# Shaping a nanobody against a HigA antidote protein

The starting design is a 121-residue nanobody, modelled with its three CDR loops and part of its framework against a bacterial addiction module antidote protein of the HigA family. Every structure and binding outcome here is computed rather than measured.

Target sequence: MRLPTHRAPTSPGEMLKEEFLEPFELTQAELSRRMRVTPRVVNEICQGKRAITPRTAILLSDVLGTQPDFWLHCRLKWDLWHEYKRMKRKIA

Starting nanobody: QVQLVESGGGSVQAGGSLRLSCAASGYIYKIVLAAWFRQAPGKGDERVAVIFSRSGDANYADSVKGRFTISQDNAKNTVYLQMNSLKPEDTALYYCASRIQLEDNPITVNWGQGTQVTVSS

Structure prediction before any mutation:
């Protein structure tokens, strides 16, 4: 996996909003209903207040047709990039 | 790298039917999410239908429920919109969007250029 060196990667919430919800005009309510979760779960993921867990990655993928590891990779990139920045270390 | 090509548009009298097709050109692994949109002159875009390819479920705009049906043929990498009981208000440029998975790359949203549907009274 390669991390960007000069800007933050796309967050999981940003990926969900900008690559899946907005282009297809899917509402958070519609997605949550199809995932069988509360709208709060989807909203908090989109706002970056809730991490995508393996369970949630599976539920998202069941609806959106992705593989679950797509979402977990988004989370991994985001978390690692921010940890490098918090530690004040150069990204290799 | 992937192009979406719409076809099946044209002119029809009110009450008639048309079937639009949206074919993915190029090598793809699968279509995972697809939608039809329309843009009438002087109006914003309207999502007409969306299909969730894994489940086969679909959602429709209220204005077309019961008249339009979205479907998908994975063997042909093609998404369809069957439009029945057409009304003059359905006159628009119809275009498709698909989220397409390639074997070796992340998928992006792809858009077609559109096919005109004109419904005369």
């Amino acid at each position: 996996m390669r991390l960007p060196t000069h800007r933050a990667p796309t967050s999981p919430g940003e990926m969900l909003k900008e690559e899946f919800l907005e282009p297809f005009e899917l509402t958070q309510a519609e997605l949550s209903r199809r995932m069988r979760v509360t709208p709060r779960v989807v909203n908090e993921i989109c706002q970056g207040k809730r991490a995508i867990t393996p369970r949630t990655a599976i539920l998202l993928s069941d609806v959106l047709g992705t593989q679950p590891d797509f979402w977990l990779h988004c989370r991994l990139k985001w978390d690692l990039w921010h940890e490098y920045k918090r530690m004040k270390r150069k990204i290799a | 790298q992937v192009q979406l090509v719409e076809s099946g548009g044209g002119s029809v009298q009110a009450g008639g039917s048309l079937r639009l097709s949206c074919a993915a050109s190029g090598y793809i692994y699968k279509i995972v999410l697809a939608a039809w949109f329309r843009q009438a002159p002087g109006k914003g875009d309207e999502r007409v239908a969306v299909i969730f390819s894994r489940s086969g479920d679909a959602n429709y705009a209220d204005s077309v429920k019961g008249r339009f049906t979205i479907s998908q043929d994975n063997a042909k990498n093609t998404v369809y919109l069957q439009m029945n009981s057409l009304k003059p208000e359905d006159t628009a440029l119809y275009y498709c969007a698909s989220r397409i998975q390639l074997e070796d790359n992340p998928i992006t949203v792809n858009w077609g250029q559109g096919t005109q549907v004109t419904v005369s009274s």

Residues are numbered sequentially along each chain, without an antibody numbering scheme. The binder's L33, A35, F37 and V109 gather around the target's F24, while its V50 and F52 rest on the target's L26. Binder R47, D57 and N59 make polar contacts with target E30 and R34. Binder R54 reaches the target's S61–T66 stretch, and binder R99 pairs with target E19.

Each design is made from the reference, the best design so far, and compared with it. Mutations, all in the binder, carry forward only when a design becomes the new reference.

## The CDR loops and the target's S61–F70 stretch

The binder's N105, in CDR3, has no steady contact with the target. Does N105D make the nanobody a weaker binder? No, predicted binding is essentially unchanged. The aspartate lies against target F70, but a charged group probably gains little from an aromatic neighbour. The starting design remains the reference.

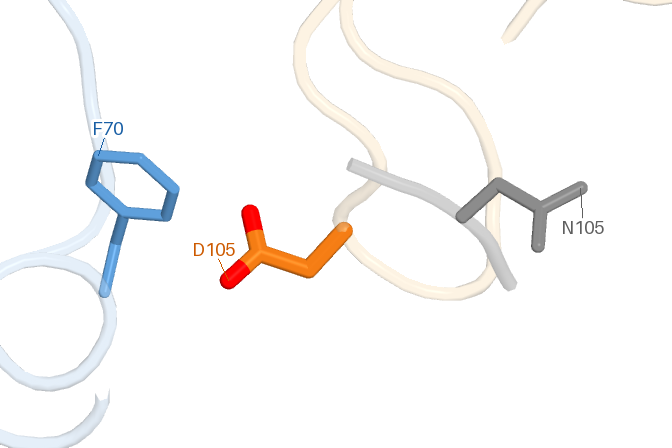
N105D near target F70, with the old binder laid onto the new pose, the old side chain in gray, the new one in orange and the target in blue. Only one of the repeated predictions is pictured each time, with dashes for its possible hydrogen bonds; the text goes by what most predictions agree on, which may be fewer bonds.

Binder F52 packs against target L26, R34 and V63. Binder R54 hydrogen-bonds to the backbone of target S61, G65 and T66, and binder S98 grazes target F24. Does the F52Y+R54D+S98W variant bind more tightly than the reference? No, the prediction is less tightly. The tyrosine holds only R34, the aspartate has no steady partner, and the tryptophan still just grazes F24. Binder R99 also loses its salt bridge. An acid near target D62 may be unwelcome, but the three effects cannot be separated.

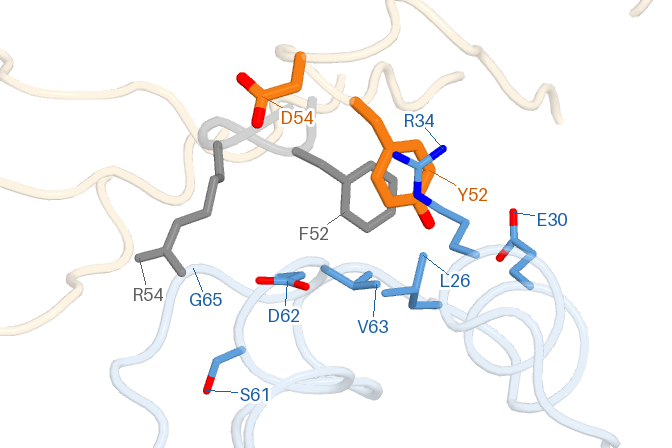
F52Y and R54D among target L26, R34, D62, V63 and G65.

L33I+F52L+R54F changes the same two CDR2 residues, along with the CDR1 leucine that rests on target F24. Does it raise predicted binding? It doesn't; it lowers it. The isoleucine touches target F20 as well as F24, but the leucine at 52 hardly reaches L26, R34 or V63. The phenylalanine at 54 lies on target D62 and G65 without hydrogen bonds. Looser packing and lost polar contacts could both contribute.

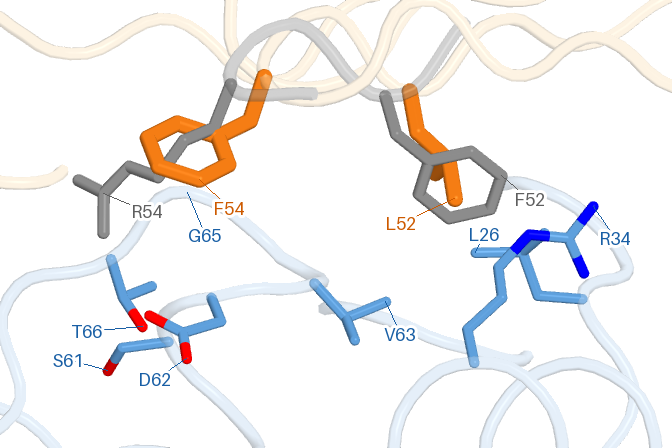
R54F and F52L beside target L26, R34, D62, V63 and G65.

Binder V32, in CDR1, sits against target G65. Does V32S weaken the interaction? No, it is predicted to strengthen it. The serine touches the same glycine, so the contacts do not explain the gain. A small polar side chain may suit the exposed backbone there better than a branched hydrophobic one. V32S becomes the reference.

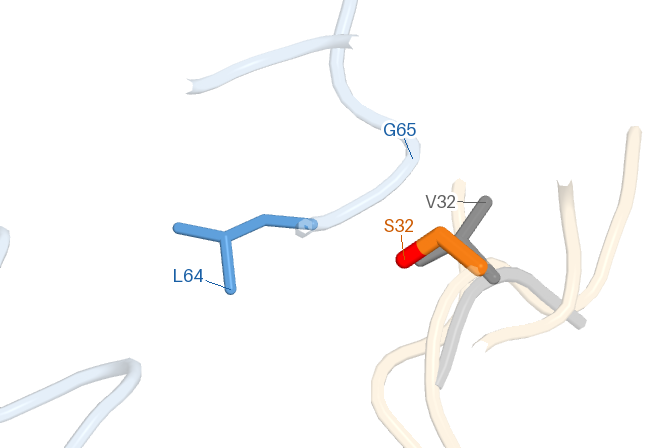
V32S next to target L64 and G65.

## The target's F24, L26 and V63 patch and its borders

The ring of binder F52 spans target L26, R34 and V63. Does the F52S variant hold the target more tightly than the reference? No, it is predicted to bind far less tightly, and no reliable pose emerges. Serine is probably much too small and polar to cover this largely hydrophobic surface.

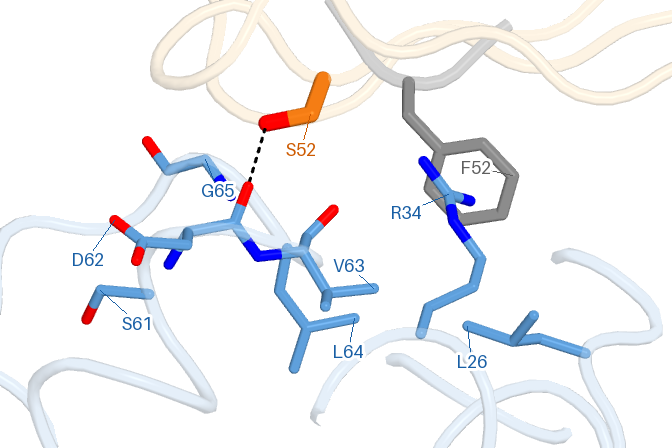
F52S with target L26, R34, V63 and their neighbours.

In the current reference, binder N105 just brushes target F70. Does N105D raise binding in this setting? It doesn't; computed binding is flat. The aspartate finds no steady contact, which suggests that the position contributes little with either residue.

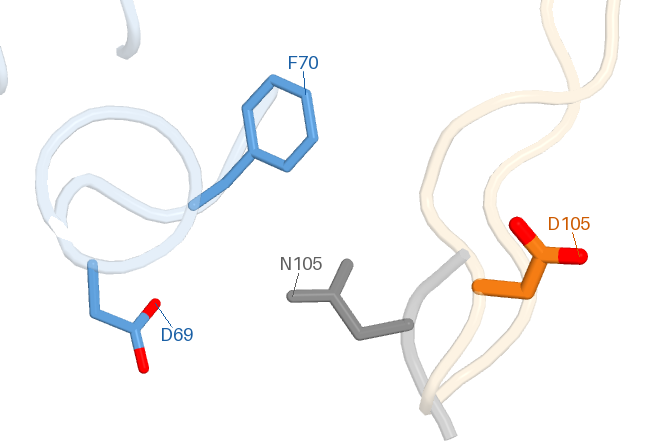
N105D near target D69 and F70.

R54A+A58T+N105D replaces the arginine bonded to the target's S61–T66 backbone, an alanine that grazes target R34, and the asparagine near target F70. Is the result a weaker binder? Yes, it is modelled as weaker. A54 only skims target D62 and G65, T58 still grazes R34, and D105 has no steady partner. Binder V50 also loses its packing on target L26. That loss or the missing hydrogen bonds might matter, but no single mutation can be blamed.

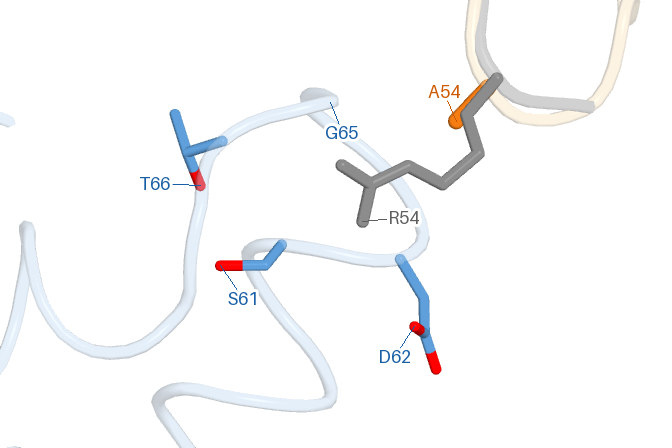
R54A facing target S61, D62, G65 and T66.

Binder L33 packs against the ring of target F24. Does the L33R variant bind more tightly than the reference? No, far less tightly in the prediction, which offers no trustworthy pose. A long, charged side chain is likely hard to accommodate among target F24, L26 and L64.

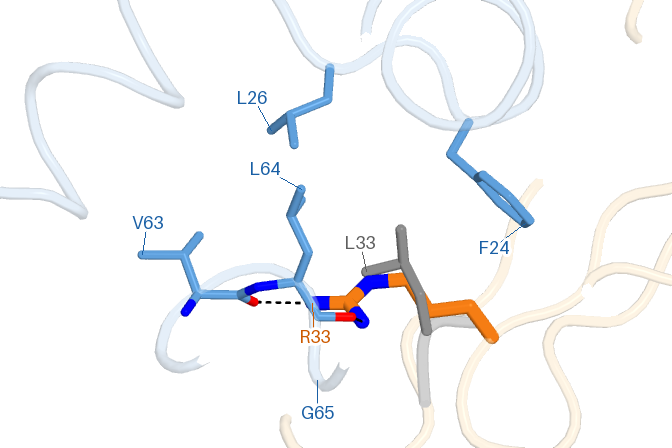
L33R among target F24, L26, V63, L64 and G65.

L33G removes that same leucine side chain from target F24 altogether. Does this raise predicted binding? It doesn't; it lowers it sharply, again without a dependable pose. Glycine presumably leaves a gap and may loosen the loop. Taken with the arginine result, this suggests that position 33 needs hydrophobic bulk.

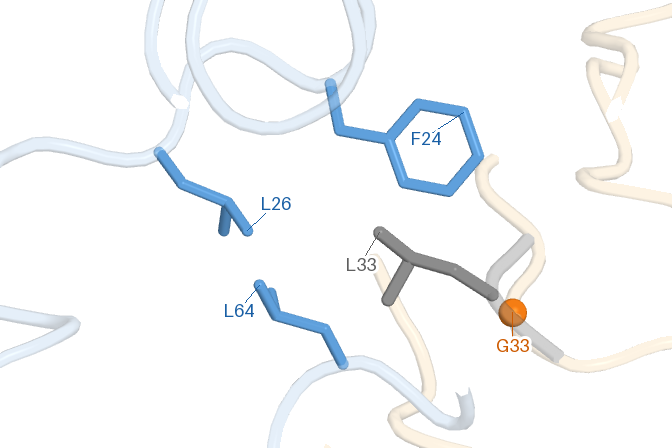
L33G beside target F24, L26 and L64.

## From CDR3 back across CDR1 and CDR2

In CDR3, binder N105 brushes target F70, I107 rests on target T66, and V109 lies on target P23 and F24. Does N105D+I107L+V109L make a weaker binder? No, a stronger one is predicted. L107 packs against target F20 and F70, L109 keeps P23 and F24, and D105 makes no steady contact. Binder L33 also reaches target L64.

The gain comes despite framework losses: binder F37 leaves target F24, W111 leaves target P23, and R47 gives up its salt bridge to target E30. Since N105D alone changes little, the leucines are the likelier cause, perhaps through a better fit against the aromatic rings, though neither is tested alone. All three mutations join V32S in the new reference.

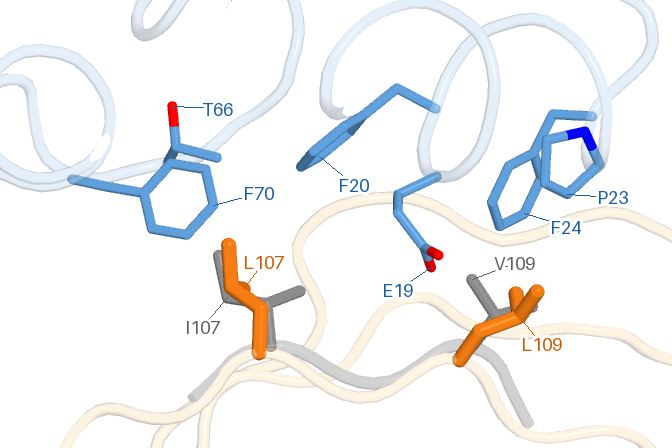
I107L and V109L with target F20, P23, F24, T66 and F70.

Binder K30 hydrogen-bonds to the backbone of target G65. Does the K30R variant bind more tightly than the reference? No, it is expected to bind about as tightly. The arginine only brushes target G65 and Q67, so the lysine's hydrogen bond appears dispensable.

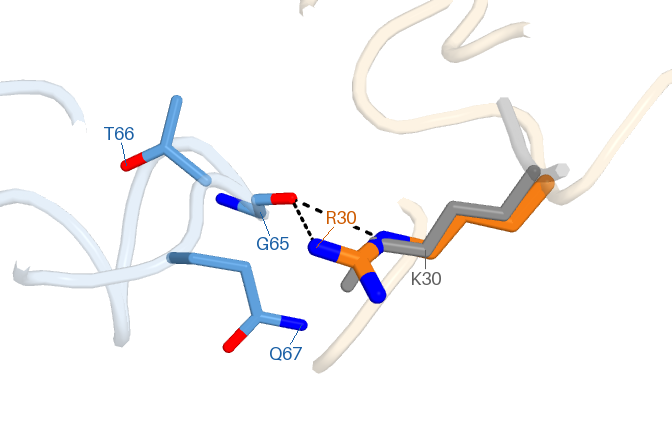
K30R alongside target G65, T66 and Q67.

Binder F52 still covers target L26, R34 and V63. Does F52I, which keeps the position hydrophobic, raise binding? It doesn't; computed binding falls steeply. The isoleucine keeps R34 and V63 but misses L26, and a new contact between binder V50 and target F24 does not compensate. The site seems to need the breadth of the phenyl ring as well as its hydrophobicity.

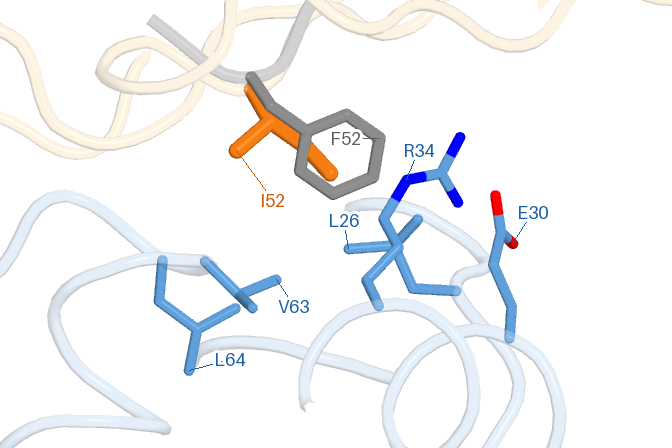
F52I among target L26, E30, R34, V63 and L64.

Binder R54 now forms a salt bridge with target D62 and hydrogen bonds to the backbone of target S61 and T66. Does R54K weaken the binder? No, predicted binding is about the same. Lysine keeps the salt bridge and drops the backbone bonds, which are apparently not essential. The reference stands.

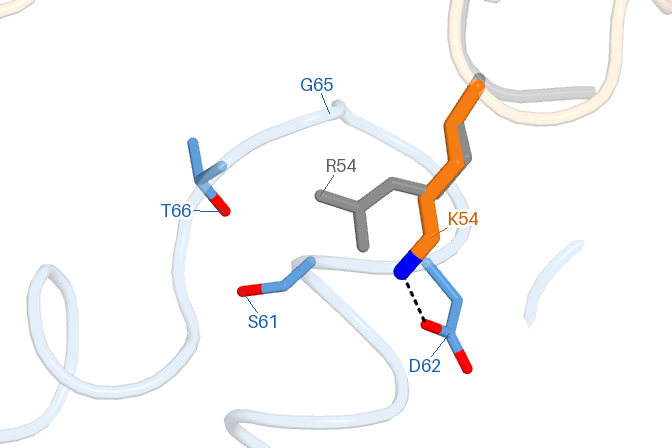
R54K with target S61, D62, G65 and T66.

## The polar rim: target E19, R34 and D62

Binder S32 touches target G65, and binder D57 pairs with target R34. Binder R99 bonds to both the side chain and backbone of target E19 while lying across F20 and F24. Does the S32E+D57E+R99I variant bind more tightly? No, the model has it binding far less tightly.

The nanobody adopts a different pose, with E32 on target Y84, E57 paired with target R86 and K90, and I99 against target L3, L80 and Y84. Disturbing several contacts at once probably undermines the original fit, and new salt bridges elsewhere are no guarantee of a better one.

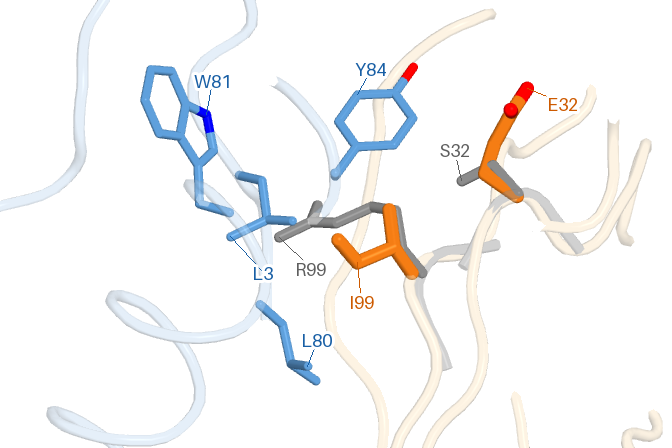
R99I and S32E near target L3, L80, W81 and Y84, with the old binder laid onto the new pose.

K30R+R54A+S55T alters the lysine bonded to target G65, the arginine paired with target D62, and a serine with no steady contact. Does it raise predicted binding? It doesn't; binding stays level. All three new residues touch the target's D62–G65 stretch only lightly. Even the salt bridge at 54 therefore seems optional in this background, which cautions against blaming R54A alone for the earlier decline with R54A+A58T+N105D.

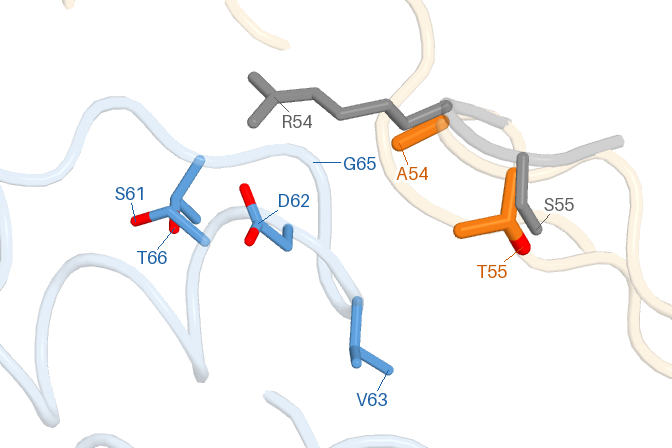
R54A and S55T beside target S61, D62, V63, G65 and T66.

Binder Y29 makes glancing contact with target Q67. Does Y29L make a weaker binder? No, the computed result is essentially unchanged. The leucine has no steady partner, and other contacts shuffle: binder F37 and R47 regain target F24 and E30, while binder K30 and L33 lose their bond to target G65 and packing on L64. Position 29 looks peripheral.

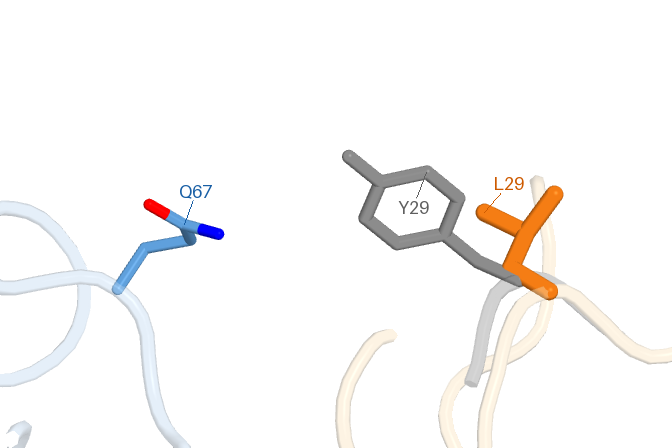
Y29L near target Q67.

Binder R99 combines polar bonds to target E19 with packing on target F20 and F24. Does the R99L variant bind more tightly than the reference? No, less tightly, according to the prediction. Leucine keeps both rings but loses E19, and a new hydrogen bond from binder S32 to the backbone of target G65 does not make up for it. Arginine probably suits this spot because its stem can lie on the rings while its charged tip reaches the acid.

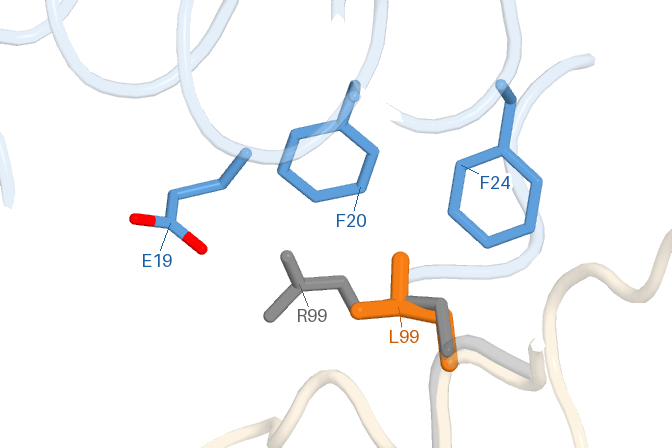
R99L against target E19, F20 and F24.

Binder S32 sits on target G65, V50 on target L26, and R54 against target D62. Does S32G+V50Y+R54K raise binding? It doesn't; predicted binding drops a long way. G32 merely brushes target L64, while Y50 keeps L26 and K54 keeps the salt bridge. Binder L33, F37 and N59 lose contact with target L64, E25 and R34, respectively. Because R54K alone is tolerated, suspicion falls on crowding by the tyrosine, flexibility from the glycine, or both.

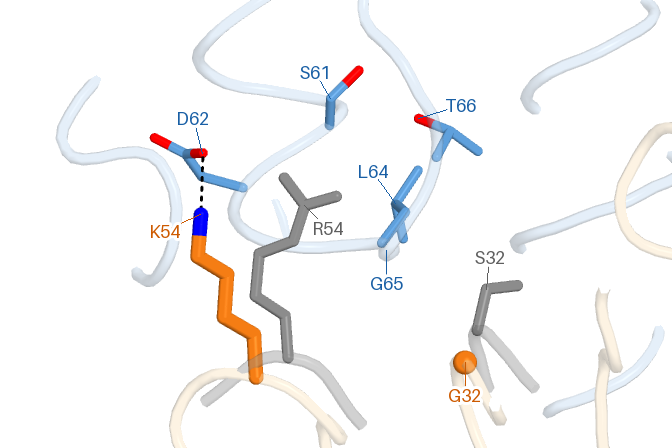
R54K and S32G with target S61, D62, L64, G65 and T66.

Binder Y29 and A34 lightly touch target Q67 and F24, respectively, and binder R99 holds target E19. Does Y29Q+A34V+R99I make a weaker binder? Yes, much weaker in the prediction. Q29 still grazes Q67, V34 has no steady contact, and I99 packs on target F20 and F24 without E19. Binder V50 also slips off target L26. Losing E19 fits the R99L result, but the larger drop may involve the other mutations or isoleucine's shape.

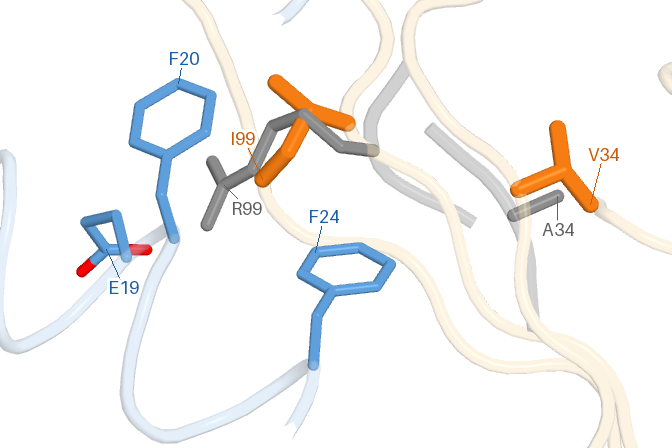
R99I and A34V near target E19, F20 and F24.

## What the target asks of a binder

The best design overall is V32S+N105D+I107L+V109L. It is predicted to bind far better than the starting nanobody, although its modelled interface is only moderately confident.

Final nanobody: QVQLVESGGGSVQAGGSLRLSCAASGYIYKISLAAWFRQAPGKGDERVAVIFSRSGDANYADSVKGRFTISQDNAKNTVYLQMNSLKPEDTALYYCASRIQLEDDPLTLNWGQGTQVTVSS

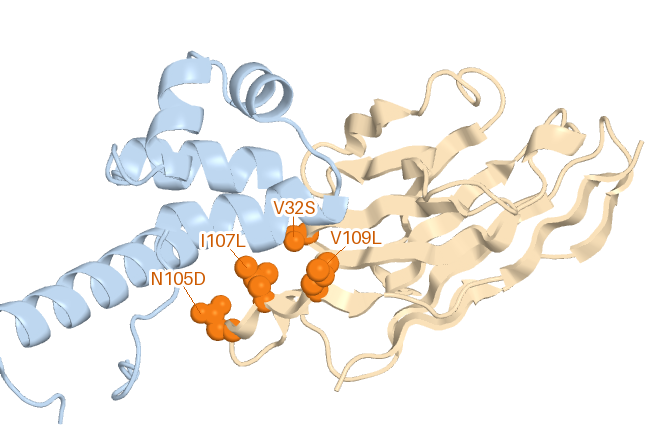
The whole final complex, with the target in pale blue, the binder in pale orange and the side chains that differ from the start as orange spheres.

The predictions favor well-fitted hydrophobic cover for the target's F20, F24, L26 and V63. In the binder, that means phenylalanine at 52 and leucine at 33. Leucines at 107 and 109, supported only as part of a combined change, extend the cover to target F70 and P23.

On the polar rim, they favor arginine at binder position 99, facing target E19, and serine over valine at 32, facing target G65. The best design also keeps binder V50 on target L26, and binder D57 and N59 on target R34, though none is tested alone. Binder positions 29, 30, 54 and 105 tolerate at least some substitutions, even ones that remove a hydrogen bond or salt bridge.

The predictions argue against a smaller or non-aromatic residue at binder position 52, arginine or glycine at 33, and a purely hydrophobic side chain at 99. They also warrant caution with tyrosine at 50 or 52 and with glycine or glutamate at 32, which appear only in combinations predicted to bind less well.